The target is a DUF6922 domain-containing protein from Capnocytophaga.

Target sequence: MKSAFLDKKFRDCIHPRVFWDCNFEELDIKKDKVFIIGRVLMRGTDKEIHFIEDNFSLKEIKEAVEKSTEVDDICVNYYRKLYLYESRRK

Starting antibody Fv, with VH and VL each numbered sequentially: VH: EVQLVESGGGLVQPGGSLRLSCAASGYLFRRDEINWVRQAPGKGLEWVGRIFMIIGDPQYSGKFKGRFTISADTSKNTAYLQMNSLRAEDTAVYYCARQSPGPPRRGGVWGQGTLVTVSS VL: DIQMTQSPSSLSASVGDRVTITCRSSQSKYESNKKKYMEWYQQKPGKAPKLLIYKASNLQSGVPSRFSGSGSGTDFTLTISSLQPEDFATYYCFQRQVDGSTFGQGTKVEIK

Predicted structure:
């Protein structure tokens, strides 16, 4: 997916209140991927979390949560196991 | 809106077995986990275990020495707690609660509980 | 399993008092840059627990602003700034970790 299209979709689907502590308009979905994924998975509504799951691969999500300082260890464990689960079904 | 209803509680003799059900209505969330929590009369809350609804991967408190098994049937949108070798101290109200990875949403969703009484 | 120490086990207080409840969780063998969060629940007799505070300091929707949480890592506090009649209940801290989840033993808040 092209970065500009995904960035517009991000701004349409994710409410700025999820990023209360930074300038939402300066966030870039490509450059800030790890931060955005981690923050939304921990603080987003179910619909916002589905945006992340629908627009990034499980590999990208797993790697992002492994690097993120925004997430708890439960979130990391879940996406690692989901990645393995889906890989075995392919 | 997710609603959880526990069922299957009742009176059972020591050494017996019982299977509790936690039926979810509303959304089936692939990342949801169902937690089992019990509360003996006059006592505090005690975490029993959890299962992710789609992935499975049950986890248990070590207190139960492998006597309890948690499973899920996604076709029925239901989680189960199989309790074996029951003891008097297992007498409690058993709750199920929905959680997702990360913090709970809208206070978490809890059932109203089902009473298990283990008595001779 | 996680060890959880909640203090005090009970307290007596008057309406209008400031109430403070603390929890300390054991450190798991997981050593990472990942956050570990405390939740606080209120329970009244015959009812399922009600979430008050999530992620240590975030007030759940519909919960009065007199409730607040603080802390990080292993040490956490629930504060009720001005106790109201409906606040007489039992309070539990709760923490989820990869190697297990645990409630504190509870703090019963009673009318003096």
């Amino acid at each position: 997916m092209k970065s500009a299209f995904l960035d517009k979709k991000f701004r349409d689907c994710i409410h700025p209140r999820v990023f209360w502590d930074c300038n939402f308009e300066e966030l870039d979905i490509k450059k800030d991927k790890v931060f955005i994924i981690g923050r939304v998975l921990m603080r987003g509504t179910d619909k916002e979390i589905h945006f992340i799951e629908d627009n990034f691969s499980l590999k990208e999500i797993k790697e992002a949560v492994e690097k993120s300082t925004e997430v708890d260890d439960i979130c990391v464990n879940y996406y690692r196991k989901l990645y393995l689960y889906e890989s075995r079904r392919k | 809106e997710v609603q959880l209803v526990e069922s299957g509680g009742g009176l059972v003799q020591p050494g017996g077995s019982l299977r509790l059900s936690c039926a979810a209505s509303g959304y089936l969330f692939r990342r949801d986990e169902i937690n089992w929590v019990r509360q003996a009369p006059g006592k505090g809350l005690e975490w029993v275990g959890r299962i992710f609804m789609i992935i499975g991967d049950p986890q248990y408190s070590g207190k139960f020495k492998g006597r309890f098994t948690i499973s899920a049937d996604t076709s029925k949108n239901t989680a189960y707690l199989q309790m074996n070798s029951l003891r008097a101290e297992d007498t409690a109200v058993y709750y199920c609660a929905r959680q997702s990875p990360g913090p709970p949403r809208r206070g978490g969703v809890w059932g109203q509980g089902t009473l298990v009484t283990v008595s001779s | 399993d996680i060890q959880m120490t909640q203090s005090p086990s009970s307290l007596s207080a008057s309406v209008g008092d400031r109430v403070t409840i603390t929890c300390r969780s054991s450190q798991s063998k997981y050593e990472s840059n990942k956050k570990k969060y405390m939740e606080w629940y209120q329970q009244k007799p015959g009812k399922a627990p009600k979430l008050l505070i999530y992620k240590a300091s975030n007030l759940q929707s519909g919960v009065p602003s007199r409730f607040s949480g603080s802390g990080s890592g292993t040490d956490f506090t629930l504060t009720i700034s001005s106790l109201q009649p409906e606040d007489f209940a039992t309070y539990y801290c709760f923490q989820r970790q990869v190697d297990g989840s645990t409630f504190g033993q509870g703090t019963k808040v009673e009318i003096k």

All structures and binding effects described here were computed, and none was measured.

The first step changed F to S at VH position 29, in CDR-H1, where the ring lay against target D46 and H50. Computed binding went down. S29 made no lasting contact, probably because it was too small to cover the same surface.

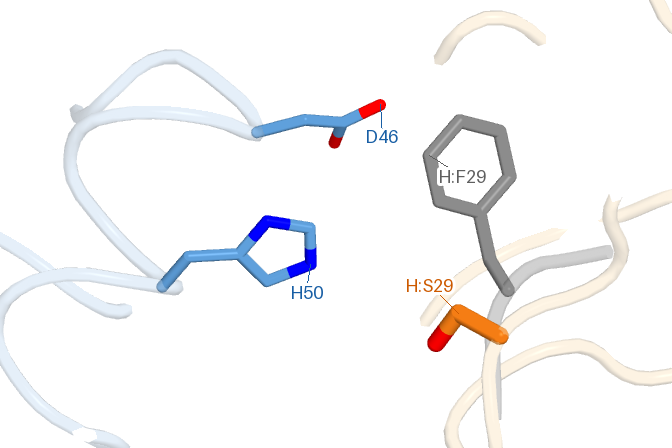
F to S at VH position 29 beside target D46 and H50, with the old side chain gray, the new one orange and target residues blue. Dashes in these pictures mark polar contacts in a single prediction; the text goes by what most predictions agree on, which may be fewer bonds.

Step 2 changed P to G at VH position 103, a CDR-H3 residue resting on target M42. This gave a better predicted binder, which became the parent sequence. G103 only grazed target M42 and D72, but VH R31 gained a salt bridge to target E53, and VL E31 and K36 settled against target D73. VH F29 left its patch. Glycine's flexibility may have let the Fv seat itself differently.

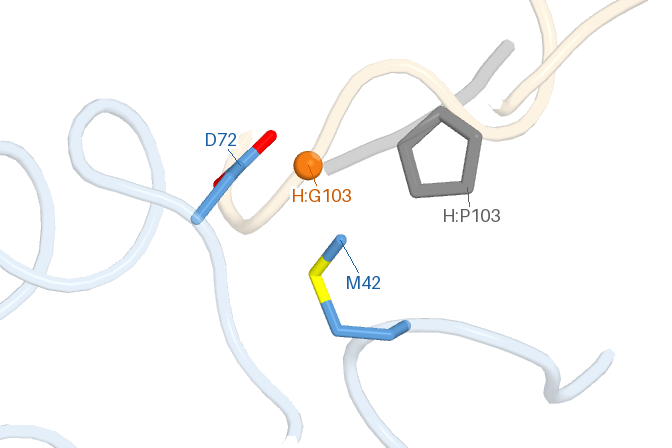
P to G at VH position 103, with target M42 and D72.

In step 3, D became N at VH position 57, in CDR-H2. The aspartate had lain against target K81 and formed a salt bridge with it. Computed binding fell. N57 had no stable contact, and VL E31 and K36 no longer nestled against target D73. Since asparagine is similar in size but neutral, the negative charge was probably what mattered.

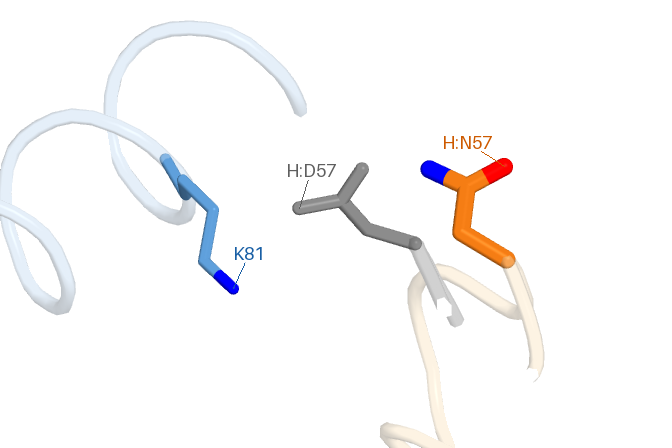
D to N at VH position 57, with target K81.

Step 4 substituted K with R at VL position 35, in CDR-L1, where the lysine brushed target T69, V71, D72 and D73. The variant was a poorer predicted binder. R35 sat near target R43, and the salt bridge from VH R31 to target E53 disappeared. Repulsion between the arginines may have contributed.

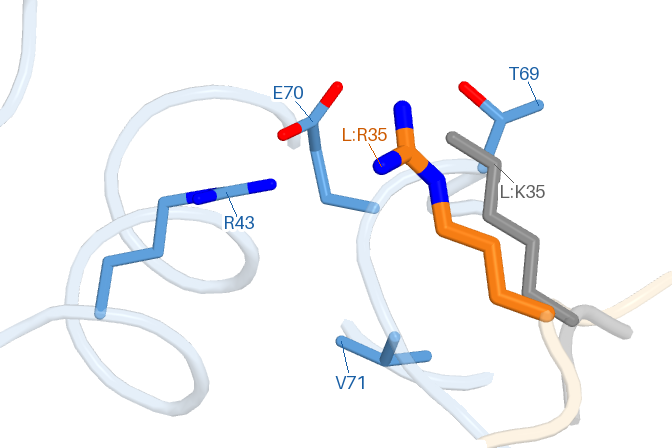
K to R at VL position 35, with target R43, T69, E70 and V71.

Next door, step 5 changed K to L at VL position 36, which had leaned on target D73 and formed a salt bridge with it. Computed binding went up, and the new parent sequence carried both VH G103 and VL L36. The leucine made no persistent contact, and VL E31 lost its hold on target D73 and R80. However, VL Y37 now hydrogen-bonded to target D73 and lay against I74, while VH R30 gained a salt bridge to target E53. The benefit seems to have been indirect, perhaps from giving the tyrosine access to the aspartate.

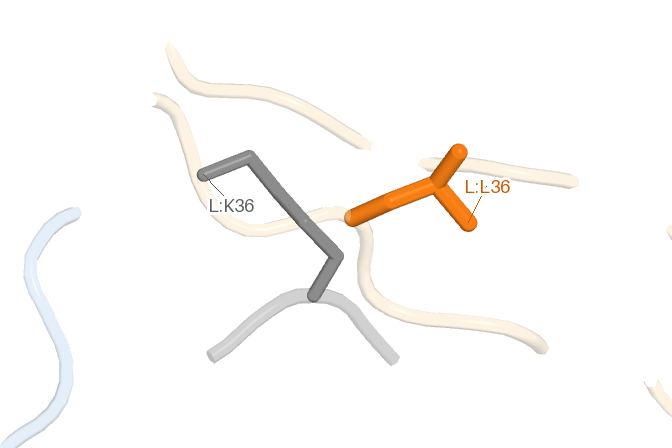
K to L at VL position 36, with no target residue near enough to draw.

Step 6 changed I to L at VH position 54, in CDR-H2. The isoleucine rested against target Y85 and shared a backbone hydrogen bond with it. Computed binding dropped sharply. L54 still touched Y85 but lacked the hydrogen bond. In CDR-H1, Y27 left target D46 and R30 left target H50 and D54, while F29 returned to its original patch. Isoleucine's branching near the backbone may help hold the loop in position.

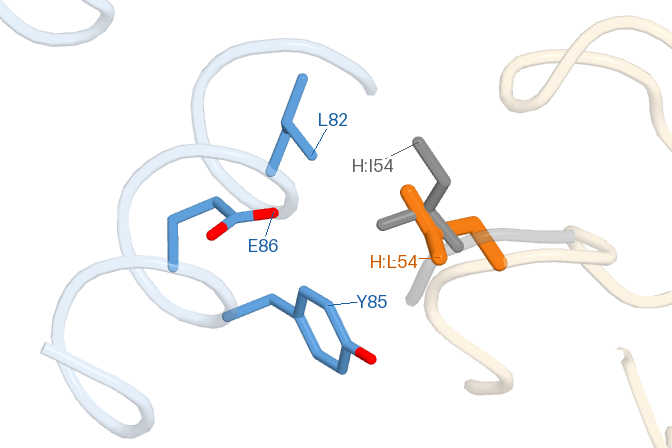
I to L at VH position 54, with target L82, Y85 and E86.

In step 7, P became I at VH position 101, where the CDR-H3 proline lay against target Y78. The result was a poorer predicted binder. I101 reached target I74 as well as Y78, but VH Y27 lost target D46, and VH R30 moved from H50 and D54 toward Y78 and L82. Proline's rigidity was probably worth more than the added hydrophobic contact.

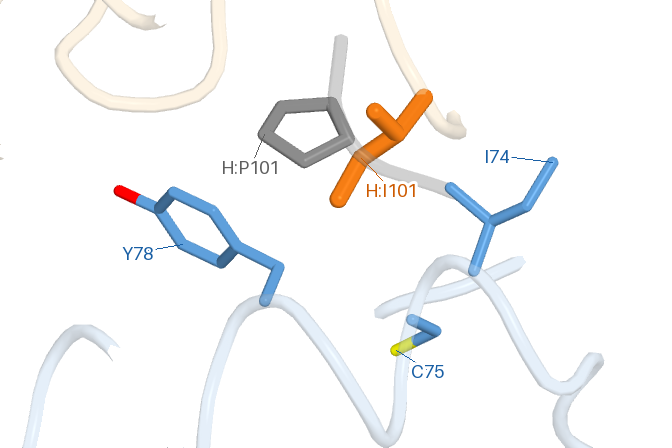
P to I at VH position 101, with target I74, C75 and Y78.

Step 8 changed L to N at VH position 28, a CDR-H1 residue with no regular target contact. Computed binding went down a long way. N28 made no such contact either, yet nearby R30 lost target H50, E53 and D54. The leucine may support the loop shape that presents R30.

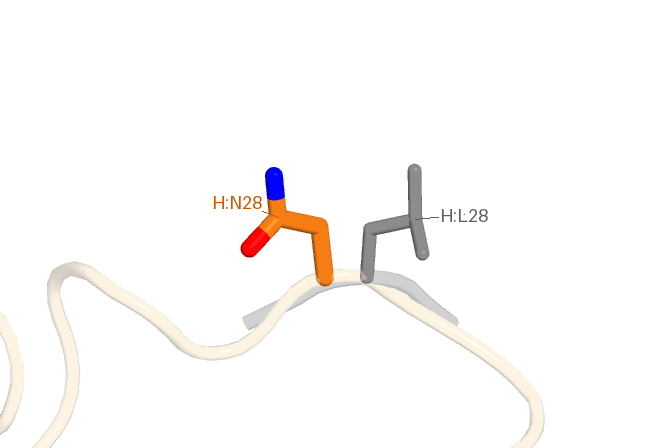
L to N at VH position 28, with no target residue close enough to show.

Step 9 substituted R with K at VH position 105, in CDR-H3, where the arginine had no stable target contact in the parent sequence. This made a much poorer predicted binder. K105 also stayed off the target, while VH Y27 lost target D46 and VH R30 lost H50. The contacts do not explain why so mild a substitution had this effect.

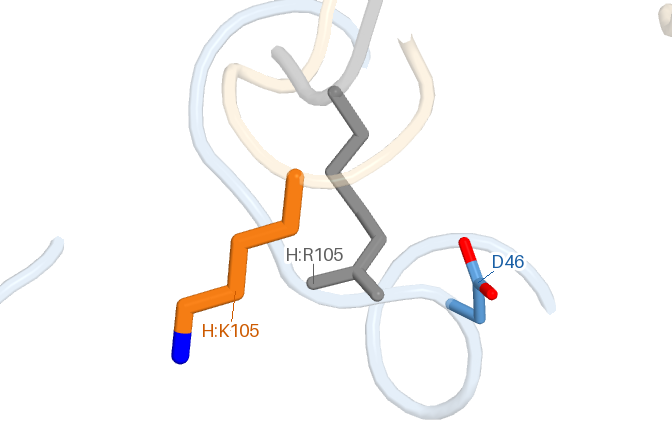
R to K at VH position 105, with target D46.

Step 10 changed the same arginine, which lacked a lasting target partner, from R to D at VH position 105. Computed binding fell steeply. D105 sat near the like-charged target D46, which VH Y27 no longer touched. Repulsion may have added to the cost, but lysine also fared badly, suggesting a role for arginine beyond its charge.

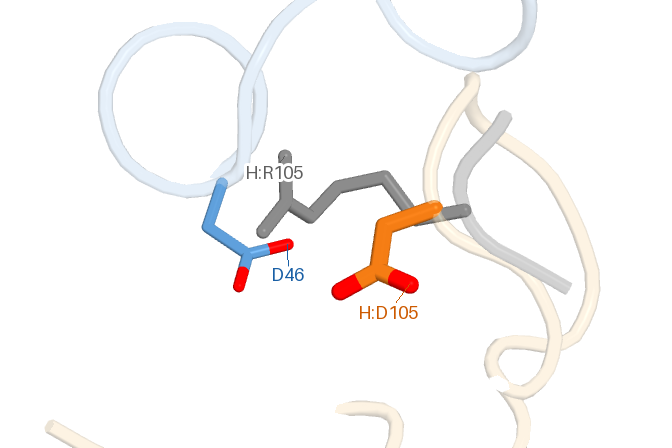
R to D at VH position 105, with target D46.

In step 11, R became N at VL position 96, a CDR-L3 residue lying against target I74. The variant was a far poorer predicted binder. Its placement on the target was too uncertain for contacts to be read. Asparagine may be too short to cover I74 as arginine's long side chain did, though this is tentative.

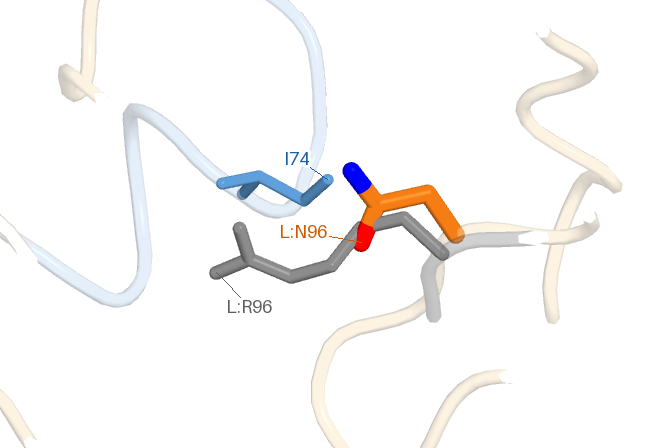
R to N at VL position 96, with target I74.

Step 12 changed I to H at VH position 54, replacing the residue that rested on target Y85 and shared a backbone hydrogen bond with it. Computed binding went down markedly. H54 touched Y85 and hydrogen-bonded to target E86, but the backbone bond was gone, and VH Y27 and R30 lost the same partners as with leucine. Both substitutions suggest that isoleucine's particular shape matters here.

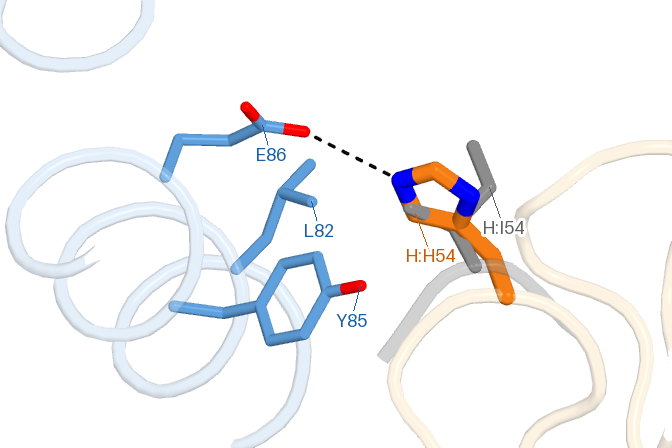
I to H at VH position 54, with target L82, Y85 and E86.

Step 13 changed R to K at VH position 30. This CDR-H1 arginine lay against target H50 and formed salt bridges with E53 and D54. A much poorer predicted binder resulted. K30 instead touched target E53 and L82 and made backbone hydrogen bonds with E53 and Y78, while VH Y27 lost target D46. Arginine's broad, flat end can probably span the neighboring acids in a way that lysine's single amine cannot.

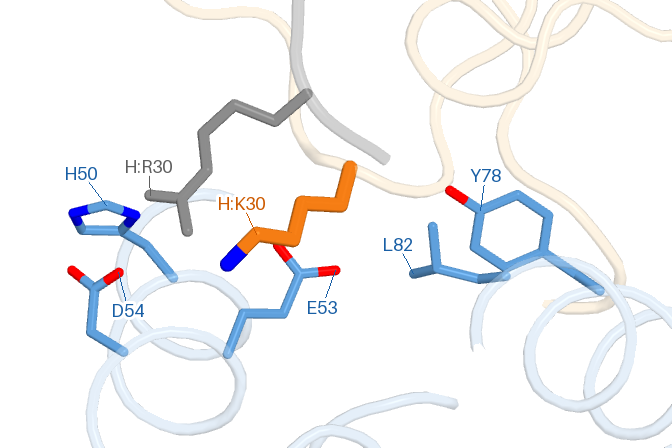
R to K at VH position 30, with target H50, E53, D54, Y78 and L82.

In step 14, P became K at VH position 101, again replacing the proline against target Y78. Computed binding dropped heavily. K101 kept that contact, but VH R105 came near the like-charged target R17, VH Y27 lost target D46, and VH R30 lost H50 and E53. As with isoleucine, the loop probably missed proline's constraint, and a charge beside this hydrophobic surface may have cost more.

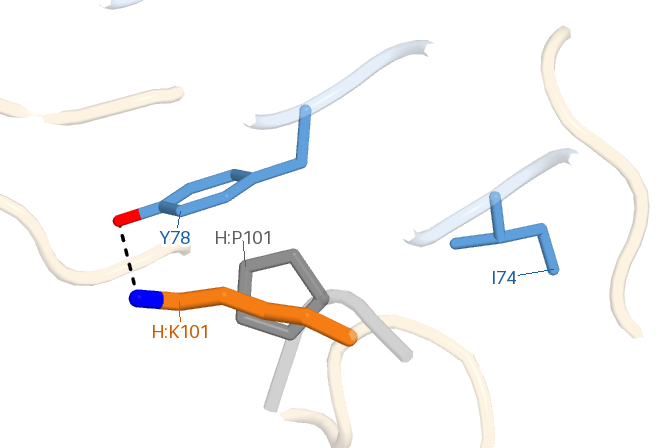
P to K at VH position 101, with target I74 and Y78.

Step 15 substituted G with M at VH position 103, where the glycine only skimmed target M42 and D72. This was a far poorer predicted binder. M103 lay against target M42 and I49, but VH Y27 lost target D46 and VH R30 lost its salt bridge to E53. With glycine favored over both proline and methionine, the position appears to need flexibility or little bulk.

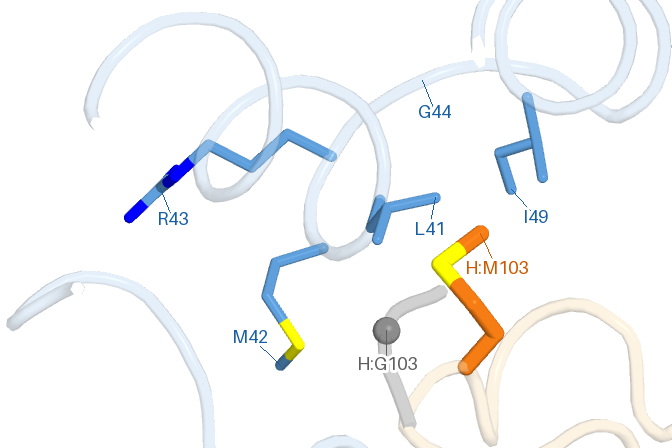
G to M at VH position 103, with target M42, R43, G44 and I49.

Step 16 changed R to Y at VH position 31, a CDR-H1 residue resting against target Y78. Computed binding went down substantially. Y31 spread over target I49, E53, Y78 and Y79 and made a backbone hydrogen bond with Y78, while VH Y27 lost target D46. The ring may have pulled the loop out of position, and it removed a positive charge near an acidic patch.

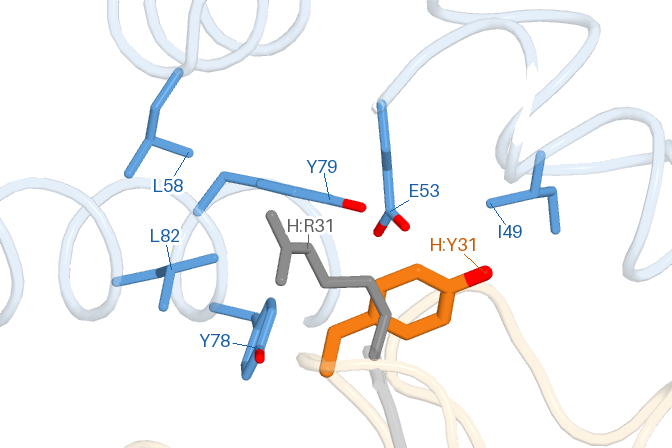
R to Y at VH position 31, with target I49, E53, Y78 and Y79.

Step 17 replaced the same arginine beside target Y78, changing R to F at VH position 31. The variant was a much poorer predicted binder. F31 made the same contacts as tyrosine, VH Y27 again lost target D46, and VH R30 lost its salt bridges to E53 and D54. The shared outcome points to the ring or the missing charge rather than to tyrosine's hydroxyl.

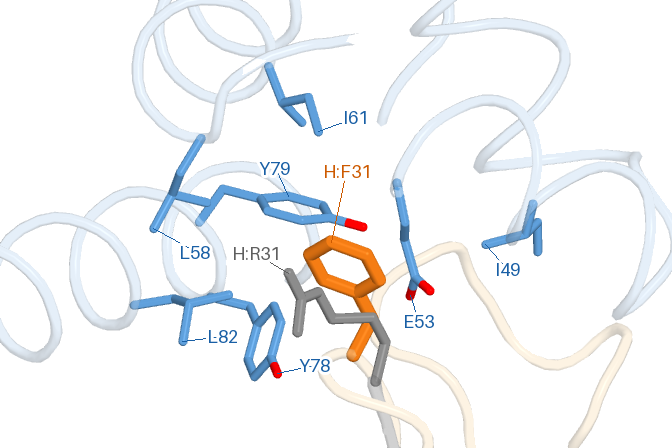
R to F at VH position 31, with target I49, E53, Y78 and Y79.

The best design overall came from step 5 and combined P to G at VH position 103 with K to L at VL position 36. It was a far better predicted binder than the starting Fv, with a confidently modelled interface.

Final sequence: VH: EVQLVESGGGLVQPGGSLRLSCAASGYLFRRDEINWVRQAPGKGLEWVGRIFMIIGDPQYSGKFKGRFTISADTSKNTAYLQMNSLRAEDTAVYYCARQSPGGPRRGGVWGQGTLVTVSS VL: DIQMTQSPSSLSASVGDRVTITCRSSQSKYESNKKLYMEWYQQKPGKAPKLLIYKASNLQSGVPSRFSGSGSGTDFTLTISSLQPEDFATYYCFQRQVDGSTFGQGTKVEIK

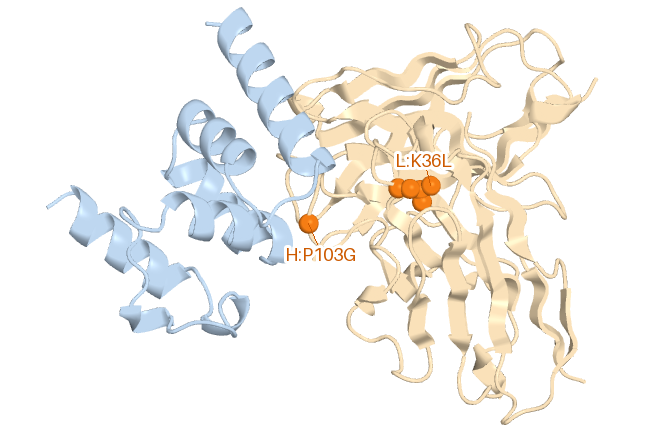
The whole final complex, with the target pale blue, the binder pale orange and side chains that differ from the start as orange spheres.

The predictions favor a binder that covers the target's helical surface around I74, Y78, L82 and Y85 with well-fitted side chains. VH R31, F52, I55 and P101 surround target Y78, VH I54 meets Y85, and VL Y37, R96 and V98 meet I74. They also favor matched charges around that surface: arginine at VH 30 for target E53 and D54, and an acid at VH 57 for target K81. Salt bridges from VH R98 to target D46 and from VL K55 to D72 fit this pattern, though neither was tested by substitution.

Loop shape appears to matter as much. The predictions favor glycine at VH 103, proline at VH 101, isoleucine at VH 54 and leucine over lysine at VL 36, along with keeping VH L28 and R105 despite their lack of steady contact. They disfavor aromatic rings at VH 31, serine at VH 29, asparagine at VL 96, and like charges near target R43 or D46. Added contacts did not help when they came at the expense of VH Y27 on target D46 or VH R30 on H50, E53 and D54.